The target was tRNA-uridine aminocarboxypropyltransferase.

Target sequence: MRIHKVHQLHKERLARSSKPFNARGANVNRCEFCQVHKDHCICEYQPETTSDAAFLLIMFDTEVLKPSNTGKLIADVIPETHAYLWSRTEPSEEMLALLNNEAYQPFVVFPEEQIEDKSLVRNEVIMEEGKTPLFILLDGSWREAGRMYRKSPYLHQLPVLSFKSEQLSNYIMRKASKDHQLATAEVASLVLDLFGEQQNARHLEHWFELFREHYLYSKRPVKGAERGMGLKRLIEFRTNLKVNNEI

Starting binder sequence: MTEYEKELDEMYDKFFDILLKNGFPEEDINYIIMLIENLGIDLEKAREMAKNASDEEVFEFLKKIFDKYR

Structure prediction before any mutation:
Amino acid sequence: MRIHKVHQLHKERLARSSKPFNARGANVNRCEFCQVHKDHCICEYQPETTSDAAFLLIMFDTEVLKPSNTGKLIADVIPETHAYLWSRTEPSEEMLALLNNEAYQPFVVFPEEQIEDKSLVRNEVIMEEGKTPLFILLDGSWREAGRMYRKSPYLHQLPVLSFKSEQLSNYIMRKASKDHQLATAEVASLVLDLFGEQQNARHLEHWFELFREHYLYSKRPVKGAERGMGLKRLIEFRTNLKVNNEI
Amino acid sequence: MTEYEKELDEMYDKFFDILLKNGFPEEDINYIIMLIENLGIDLEKAREMAKNASDEEVFEFLKKIFDKYR
């Protein structure tokens, strides 16, 4: 299993916390990495991928402590995933340097209805020659993400990547779920689709489904021995991926 | 933003500023805000106090939440 920046941030942030309300029962029996209950840990199935995309996760600081966080799933799948805890008063100098690095072409992934300057809004990923896209996700609750954007002036001059209604509708239909808000990992899969990395997008979606199923096994009354199909679908996807990649 | 969302954003700004001025590190401020906004702990009282209470009364209220759930 590959260790990544979100794993490091979680460990560091947890070490600074006094015995927090959220950590007592949840952390004792959870995997250090995936945060799923140890009996249902998914880490042995962590994806191995290559990608031409980079992600930057700006995480609300208490979000990294939540076992239900899906930002870590992006880092599990995409090798170049940068992550920093959001600070209103003291933004990370390393993060700011990344945003100003000319090798990257930044896109803040965010709803266009919250953007005053519509000239910043993009519905397609159009790349300058020789640059790597840097997809910036604000990882937190809906309210926290909106607040992070509004309180982060260094994001306000950057292009904003927003999804068209058709893309959102197609995803919702394929998912068969009726949630009106997308998890951060789901937003990342839509970004990967828009960038043209469909195989990575599907891999992240299967990984998210496996995580969600295993996370929920310990939170709901057991309905018997029946388990979801997430692991089987992930393995079938990987088997089909190997077949399609052989000449 | 809805009027409710604007009210919560104003409450956040007031609480953040009061706690920061009283020497709370930002991580503790974020924790207190999470308890109120995300977990709903004393949310209705927090909304009333953001509108109507003095800064000293707000600080004591927030400090009690922090001490109880720290």
């Amino acid at each position: 299993m590959r260790i990544h920046k979100v794993h490091q941030l979680h460990k560091e942030r947890l070490a600074r916390s006094s015995k927090p309300f959220n950590a007592r029962g949840a952390n004792v029996n959870r995997c250090e990495f995936c945060q799923v209950h140890k009996d249902h840990c998914i880490c042995e199935y962590q994806p191995e991928t290559t990608s031409d995309a980079a992600f930057l996760l700006i995480m609300f600081d208490t979000e990294v402590l939540k076992p239900s966080n899906t930002g870590k799933l992006i880092a599990d799948v995409i090798p170049e995933t940068h992550a920093y805890l959001w600070s209103r008063t003291e933004p990370s100098e390393e993060m700011l340097a990344l945003l100003n690095n000319e090798a990257y072409q930044p896109f803040v992934v965010f709803p266009e209805e919250q953007i005053e300057d519509k000239s910043l809004v993009r519905n397609e990923v159009i790349m300058e020659e020789g640059k790597t896209p840097l997809f910036i996700l604000l990882d937190g609750s809906w309210r926290e993400a909106g607040r992070m954007y509004r309180k982060s002036p260094y994001l306000h001059q950057l292009p904003v990547l927003s999804f068209k209604s058709e893309q959102l509708s197609n995803y919702i239909m394929r998912k068969a779920s009726k949630d009106h808000q997308l998890a951060t990992a789901e937003v990342a899969s839509l970004v990967l689709d828009l960038f043209g990395e469909q195989q990575n997008a599907r891999h992240l979606e299967h990984w998210f489904e496996l995580f969600r199923e295993h996370y929920l096994y310990s939170k709901r009354p057991v309905k018997g021995a029946e388990r979801g199909m997430g692991l089987k679908r992930l393995i079938e996807f990987r088997t089909n991926l190997k077949v399609n990649n052989e000449i | 933003m809805t009027e409710y969302e604007k009210e919560l954003d104003e409450m956040y700004d007031k609480f953040f500023d009061i706690l920061l001025k009283n020497g709370f590190p930002e991580e503790d401020i974020n924790y207190i805000i999470m308890l109120i906004e995300n977990l709903g702990i004393d949310l209705e009282k927090a909304r009333e106090m953001a509108k109507n209470a003095s800064d000293e009364e707000v600080f004591e209220f927030l400090k009690k939440i922090f001490d109880k759930y720290r």

Every structure and effect described here was computed, not measured.

The first candidate changed binder Tyr12 to Asn in helix 1, and Glu27 to Asn and Asn30 to Asp in helix 2. On the target, Tyr12 had packed against Arg88 and Arg147, Glu27 had formed salt bridges with Arg13 and Arg16, and Asn30 had hydrogen-bonded to Asp61. The set was predicted to be strongly deleterious. Asn12 hydrogen-bonded to both of its arginines, but Asn27 made only glancing contacts and Asp30 lost the bond to Asp61. Placing one carboxylate near another may have contributed.

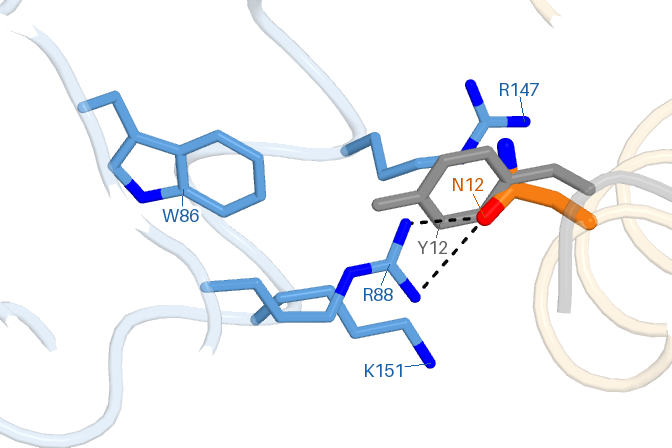
Tyr12 to Asn beside target Arg88 and Arg147, with the old side chain in gray, the new one in orange and target residues in blue. In every panel, a dashed line is a polar contact in that particular model; only those that persist from model to model count as bonds in the text.

The next candidate combined Tyr4 to Val, Asp13 to Phe and Glu37 to Leu. Tyr4 had no lasting contact, whereas Asp13 (helix 1) paired with target Arg88 and Lys151, and Glu37 (helix 2) with Arg147. These substitutions were expected to hurt badly. No reliable binding arrangement emerged, plausibly because two acids facing a basic surface had become hydrophobic.

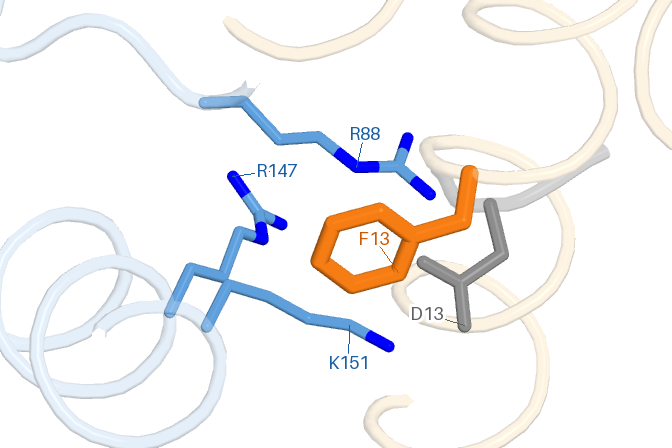
Asp13 to Phe, with target Arg88, Arg147 and Lys151.

Phe16 to Tyr altered a helix 1 ring that rested on target Arg88 and Thr89. The modelled interface deteriorated. Tyr16 kept that packing, but binder Glu26 lost its hydrogen bonds to Thr89, suggesting that the added hydroxyl disturbed the neighboring polar network.

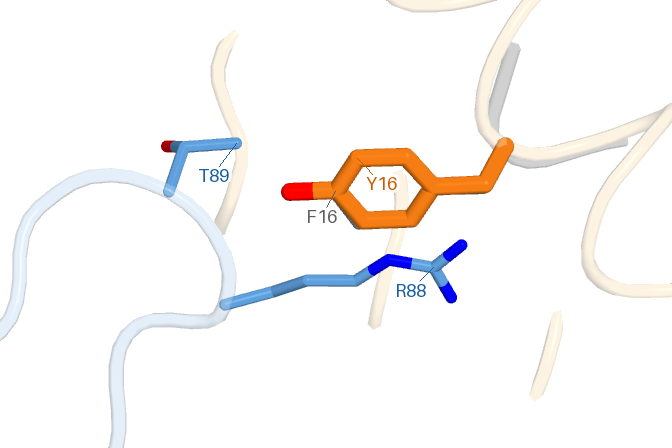
Phe16 to Tyr, with target Arg88 and Thr89.

Asp9 to Glu, in helix 1, was paired with Met34 to Glu, in helix 2. Asp9 had formed salt bridges with target Arg147 and Arg150, while Met34 only grazed Thr62. The pair was predicted to be beneficial and entered the baseline. Glu9 kept both bridges and also packed against Arg150, and Glu34 still just brushed Thr62. Longer reach or added negative charge could explain the gain, but the two effects were not separated.

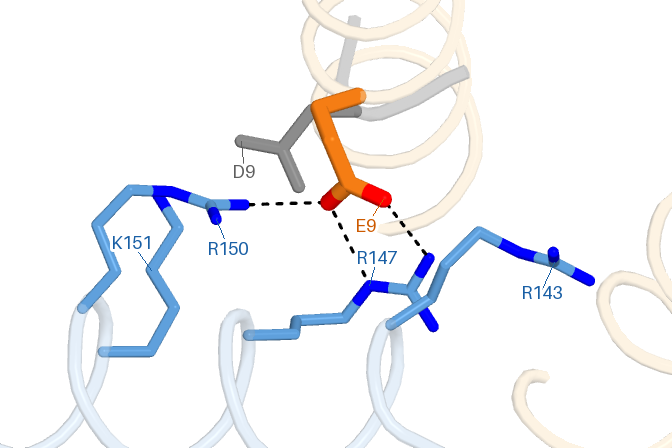
Asp9 to Glu, with target Arg143, Arg147, Arg150 and Lys151.

Glu26 to Met replaced a helix 2 residue that hydrogen-bonded to target Ser87 and Thr89 and to the backbone of Arg88 and Thr89. This was predicted to be very harmful, and the binder could not be placed with confidence. Methionine cannot reproduce a carboxylate's hydrogen bonds, which probably anchored this target loop.

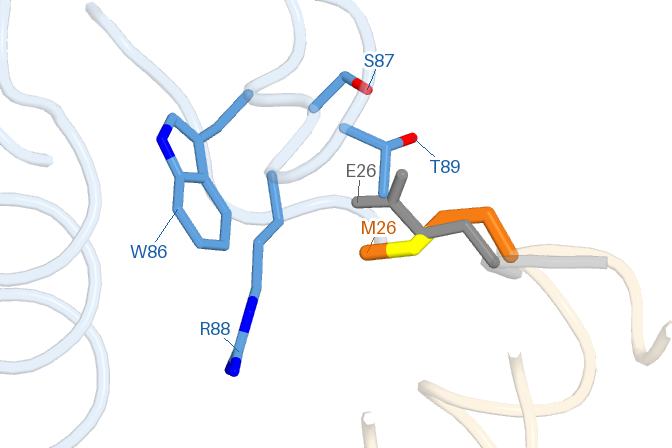
Glu26 to Met, overlaid on the baseline pose, with target Trp86, Ser87, Arg88 and Thr89.

Glu9 to Lys reversed the charge of the residue bridging target Arg147 and Arg150. The substitution was expected to hurt severely. The complex had no dependable geometry, consistent with repulsion replacing attraction at the arginine cluster.

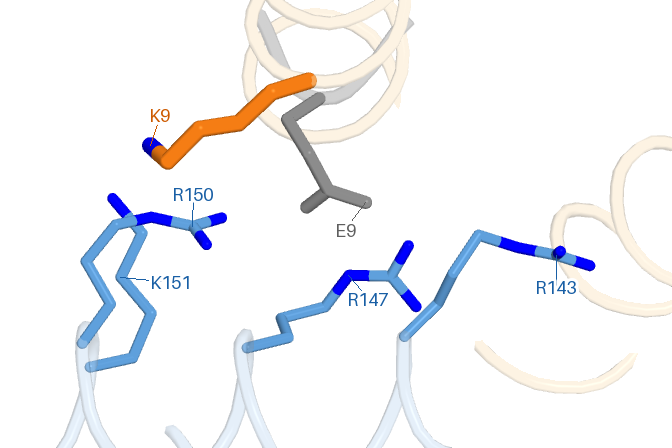
Glu9 to Lys, overlaid on the baseline pose, with target Arg143, Arg147, Arg150 and Lys151.

Another candidate carried Tyr31 to Arg, Glu34 to Phe and Glu37 to Tyr, all in helix 2. On the target, Tyr31 had leaned on Lys19, Glu34 had grazed Thr62, and Glu37 had paired with Arg143 and Arg147. The modelled interface deteriorated sharply. Arg31 and Phe34 found no stable partners, Tyr37 scarcely reached Arg147, and binder Asp13 lost its bridge to Arg88. Removing two acids while adding a base probably suited this positive surface poorly.

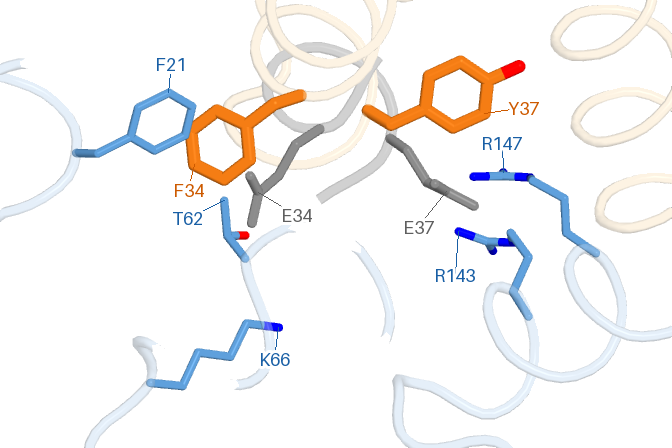
Glu37 to Tyr and Glu34 to Phe, with target Phe21, Thr62, Lys66, Arg143 and Arg147.

Phe16 to Trp and Asn30 to Gly altered, respectively, the ring on target Arg88 and Thr89 and the amide bonded to Asp61. Together they were predicted to be highly deleterious. Trp16 packed against target Phe60, Trp86 and Arg88 but left Thr89, and Gly30 had no side chain to offer Asp61. Binder Glu34 gained bonds to Thr62 and Lys66, evidently without compensating. Either the bulkier ring or the glycine, which tends to destabilize helices, could have been responsible.

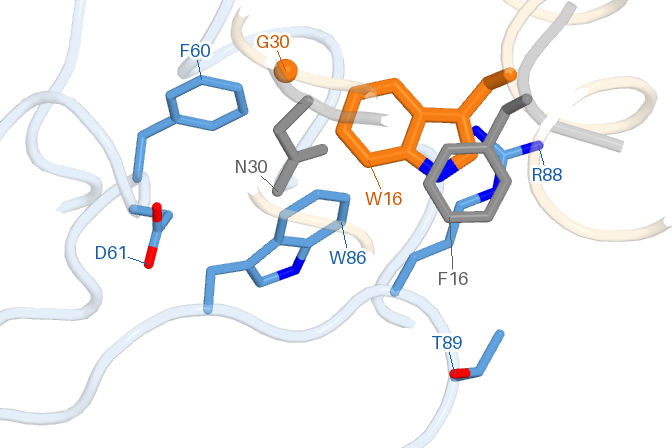
Phe16 to Trp and Asn30 to Gly, with target Phe60, Asp61, Trp86, Arg88 and Thr89.

Asn30 to Asp was then tested alone, at the hydrogen bond to target Asp61. It was predicted to be harmful. Asp30 held no steady contact, probably because it lacked the amide's hydrogen-bond donor and shared the charge of Asp61.

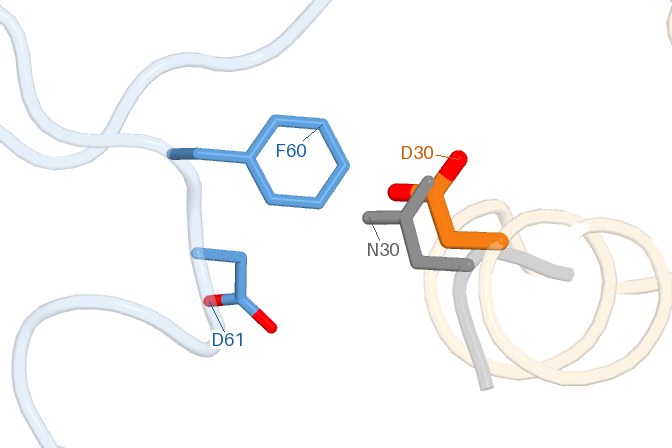
Asn30 to Asp, with target Phe60 and Asp61.

Phe16 to Arg was combined with Glu34 to Asp and Glu37 to Asp. On the target, the original residues had packed on Arg88 and Thr89, brushed Thr62, and bridged Arg143 and Arg147, respectively. This combination was expected to hurt greatly, and it yielded no trustworthy pose. An arginine facing Arg88 may have been repelled, and the shorter acids may have fallen short of their partners.

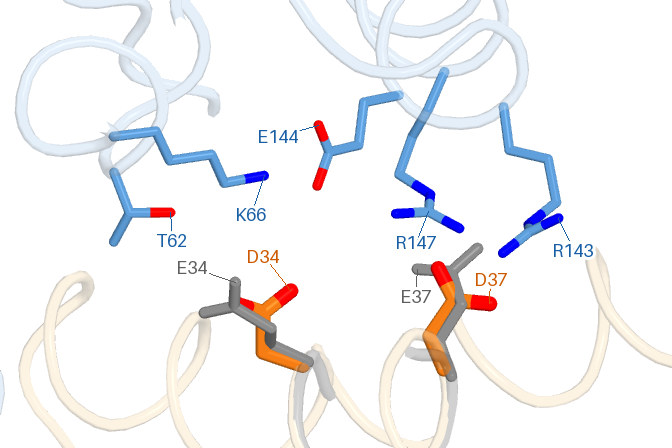
Glu37 to Asp and Glu34 to Asp, overlaid on the baseline pose, with target Thr62, Lys66, Arg143, Glu144 and Arg147.

Tyr31 to Glu replaced the helix 2 ring lying against target Lys19. The modelled interface improved, and this candidate became the baseline. Glu31 formed a salt bridge with target Arg13, hydrogen-bonded to the side chain and backbone of Ser18, and packed against Ser17 and Phe21. Binder Glu34 also engaged Phe21 and Thr62. The carboxylate appeared to secure a polar pocket that tyrosine had left unused.

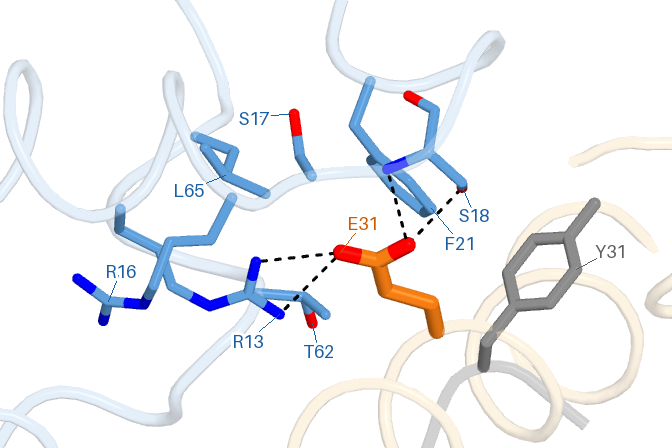
Tyr31 to Glu, with target residues including Arg13, Ser17, Ser18 and Phe21.

Glu27 to Lys was made with Asn38 to Gln, both in helix 2. Glu27 had bridged target Arg13 and Arg16 while lying near the like-charged Asp61, and Asn38 had hydrogen-bonded to Glu144. The pair was predicted to be deleterious. Lys27 kept a backbone hydrogen bond to Arg13 and packed on Arg16, but both salt bridges disappeared, and Gln38 made only faint contacts. A positive charge beside two arginines was a plausible, though unisolated, cause.

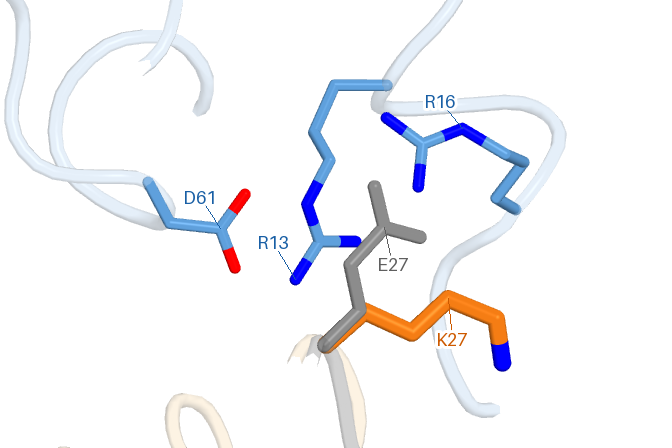
Glu27 to Lys, with target Arg13, Arg16 and Asp61.

One candidate changed Glu9, Glu26 and Glu37 each to Arg. On the target, these acids had engaged Arg147 and Arg150, the Ser87 to Thr89 loop, and Arg143 and Arg147, respectively. The predicted effect was severely harmful. No credible placement remained, presumably because all three new cations faced target arginines.

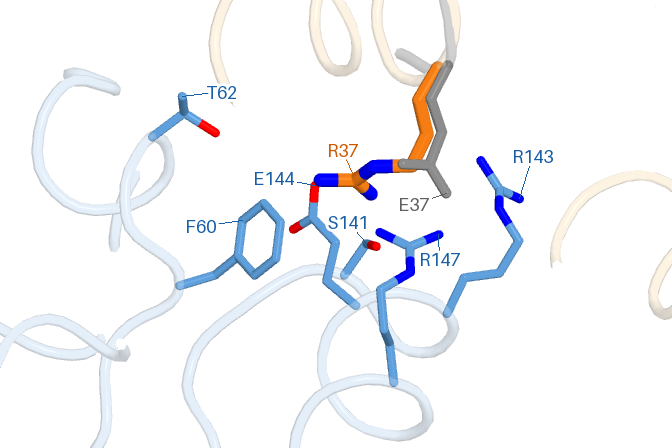
Glu37 to Arg, overlaid on the baseline pose, with target residues including Arg143, Glu144 and Arg147.

Glu27 to Asn and Asn30 to Asp were revisited alongside Glu31 to Trp. The original residues had bonded to target Arg13 and Arg16, to Asp61, and to Arg13 and Ser18, respectively. The modelled interface deteriorated markedly. Asn27 and Asp30 had no persistent partners, Trp31 lay against target Lys19, and binder Glu34 lost Phe21 and Thr62. This stretch of helix 2 seemed to have lost its polar attachments.

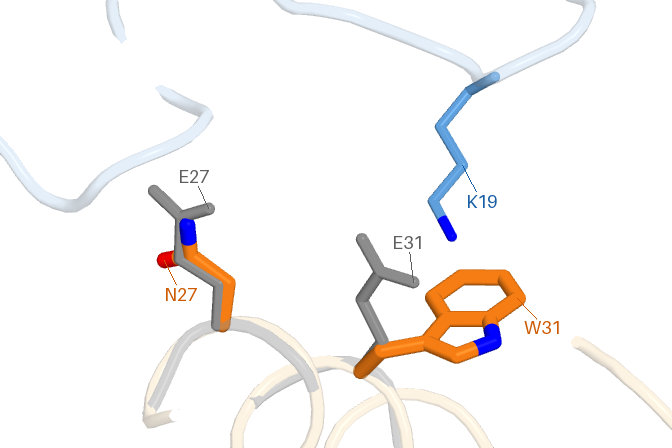
Glu31 to Trp and Glu27 to Asn, with the baseline binder overlaid on the new pose and target Lys19 drawn.

A further candidate combined Tyr12 to Asn, Glu27 to His and, at the binder's C-terminus, Arg70 to Gln. On the target, Tyr12 by then only grazed Arg147, Glu27 bridged Arg13 and Arg16 close to Asp61, and Arg70 brushed Ser18 and Lys19. The set was expected to help and was kept. Asn12 hydrogen-bonded to Arg88 and packed on Arg147, His27 retained the backbone bond to Arg13 and packed on Arg16, and Gln70 still just touched Lys19. Binder Glu9 gained a bridge to Arg143, while Asn38 lost its bond to Glu144. Largely neutral histidine may have eased repulsion from Asp61 without repelling the arginines, but no substitution could be credited alone.

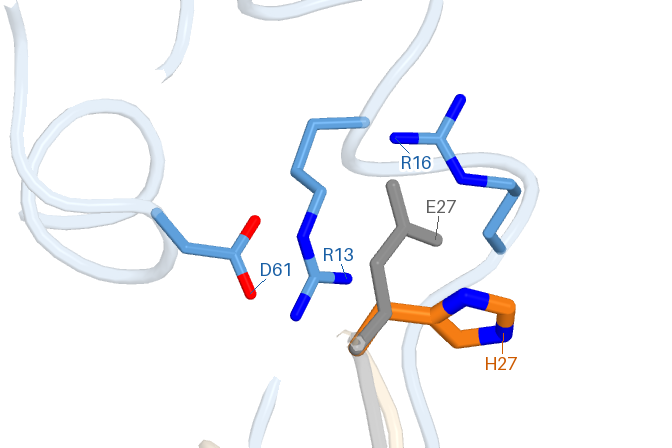
Glu27 to His, with target Arg13, Arg16 and Asp61.

This candidate was the best overall, with a confidently modelled interface predicted to be far better than the starting one. It carried Asp9 to Glu, Tyr12 to Asn, Glu27 to His, Tyr31 to Glu, Met34 to Glu and Arg70 to Gln.

Final binder sequence: MTEYEKELEEMNDKFFDILLKNGFPEHDINEIIELIENLGIDLEKAREMAKNASDEEVFEFLKKIFDKYQ

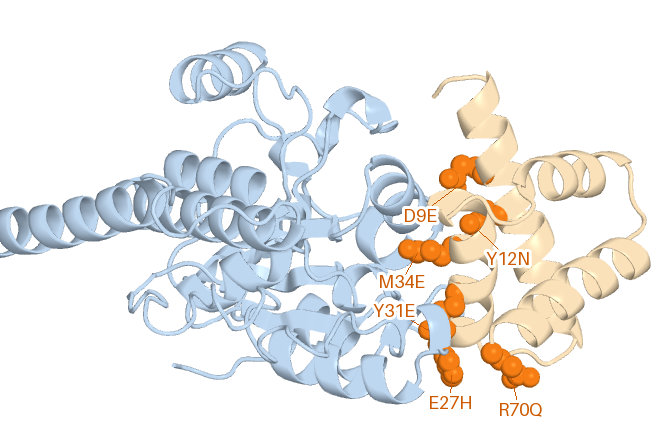
The final complex, with the target in pale blue, the binder in pale orange and side chains differing from the start as orange spheres.

Overall, the predictions favored well-placed binder acids against a largely basic target. Single substitutions supported an acid at position 9 for the target cluster of Arg143, Arg147 and Arg150, Glu26 for the Ser87 to Thr89 loop, and Glu31 for Arg13 and Ser18. They also favored Phe over Tyr at position 16, against target Arg88 and Thr89, and Asn over Asp at position 30, opposite target Asp61. Support for binder Asp13, Glu34 and Glu37, and for neutral polar residues at 12 and 27, came only from combined changes. The predictions argued against cations facing the target's arginines, hydrophobic replacements for anchoring acids, larger rings at position 16, and a carboxylate at position 30.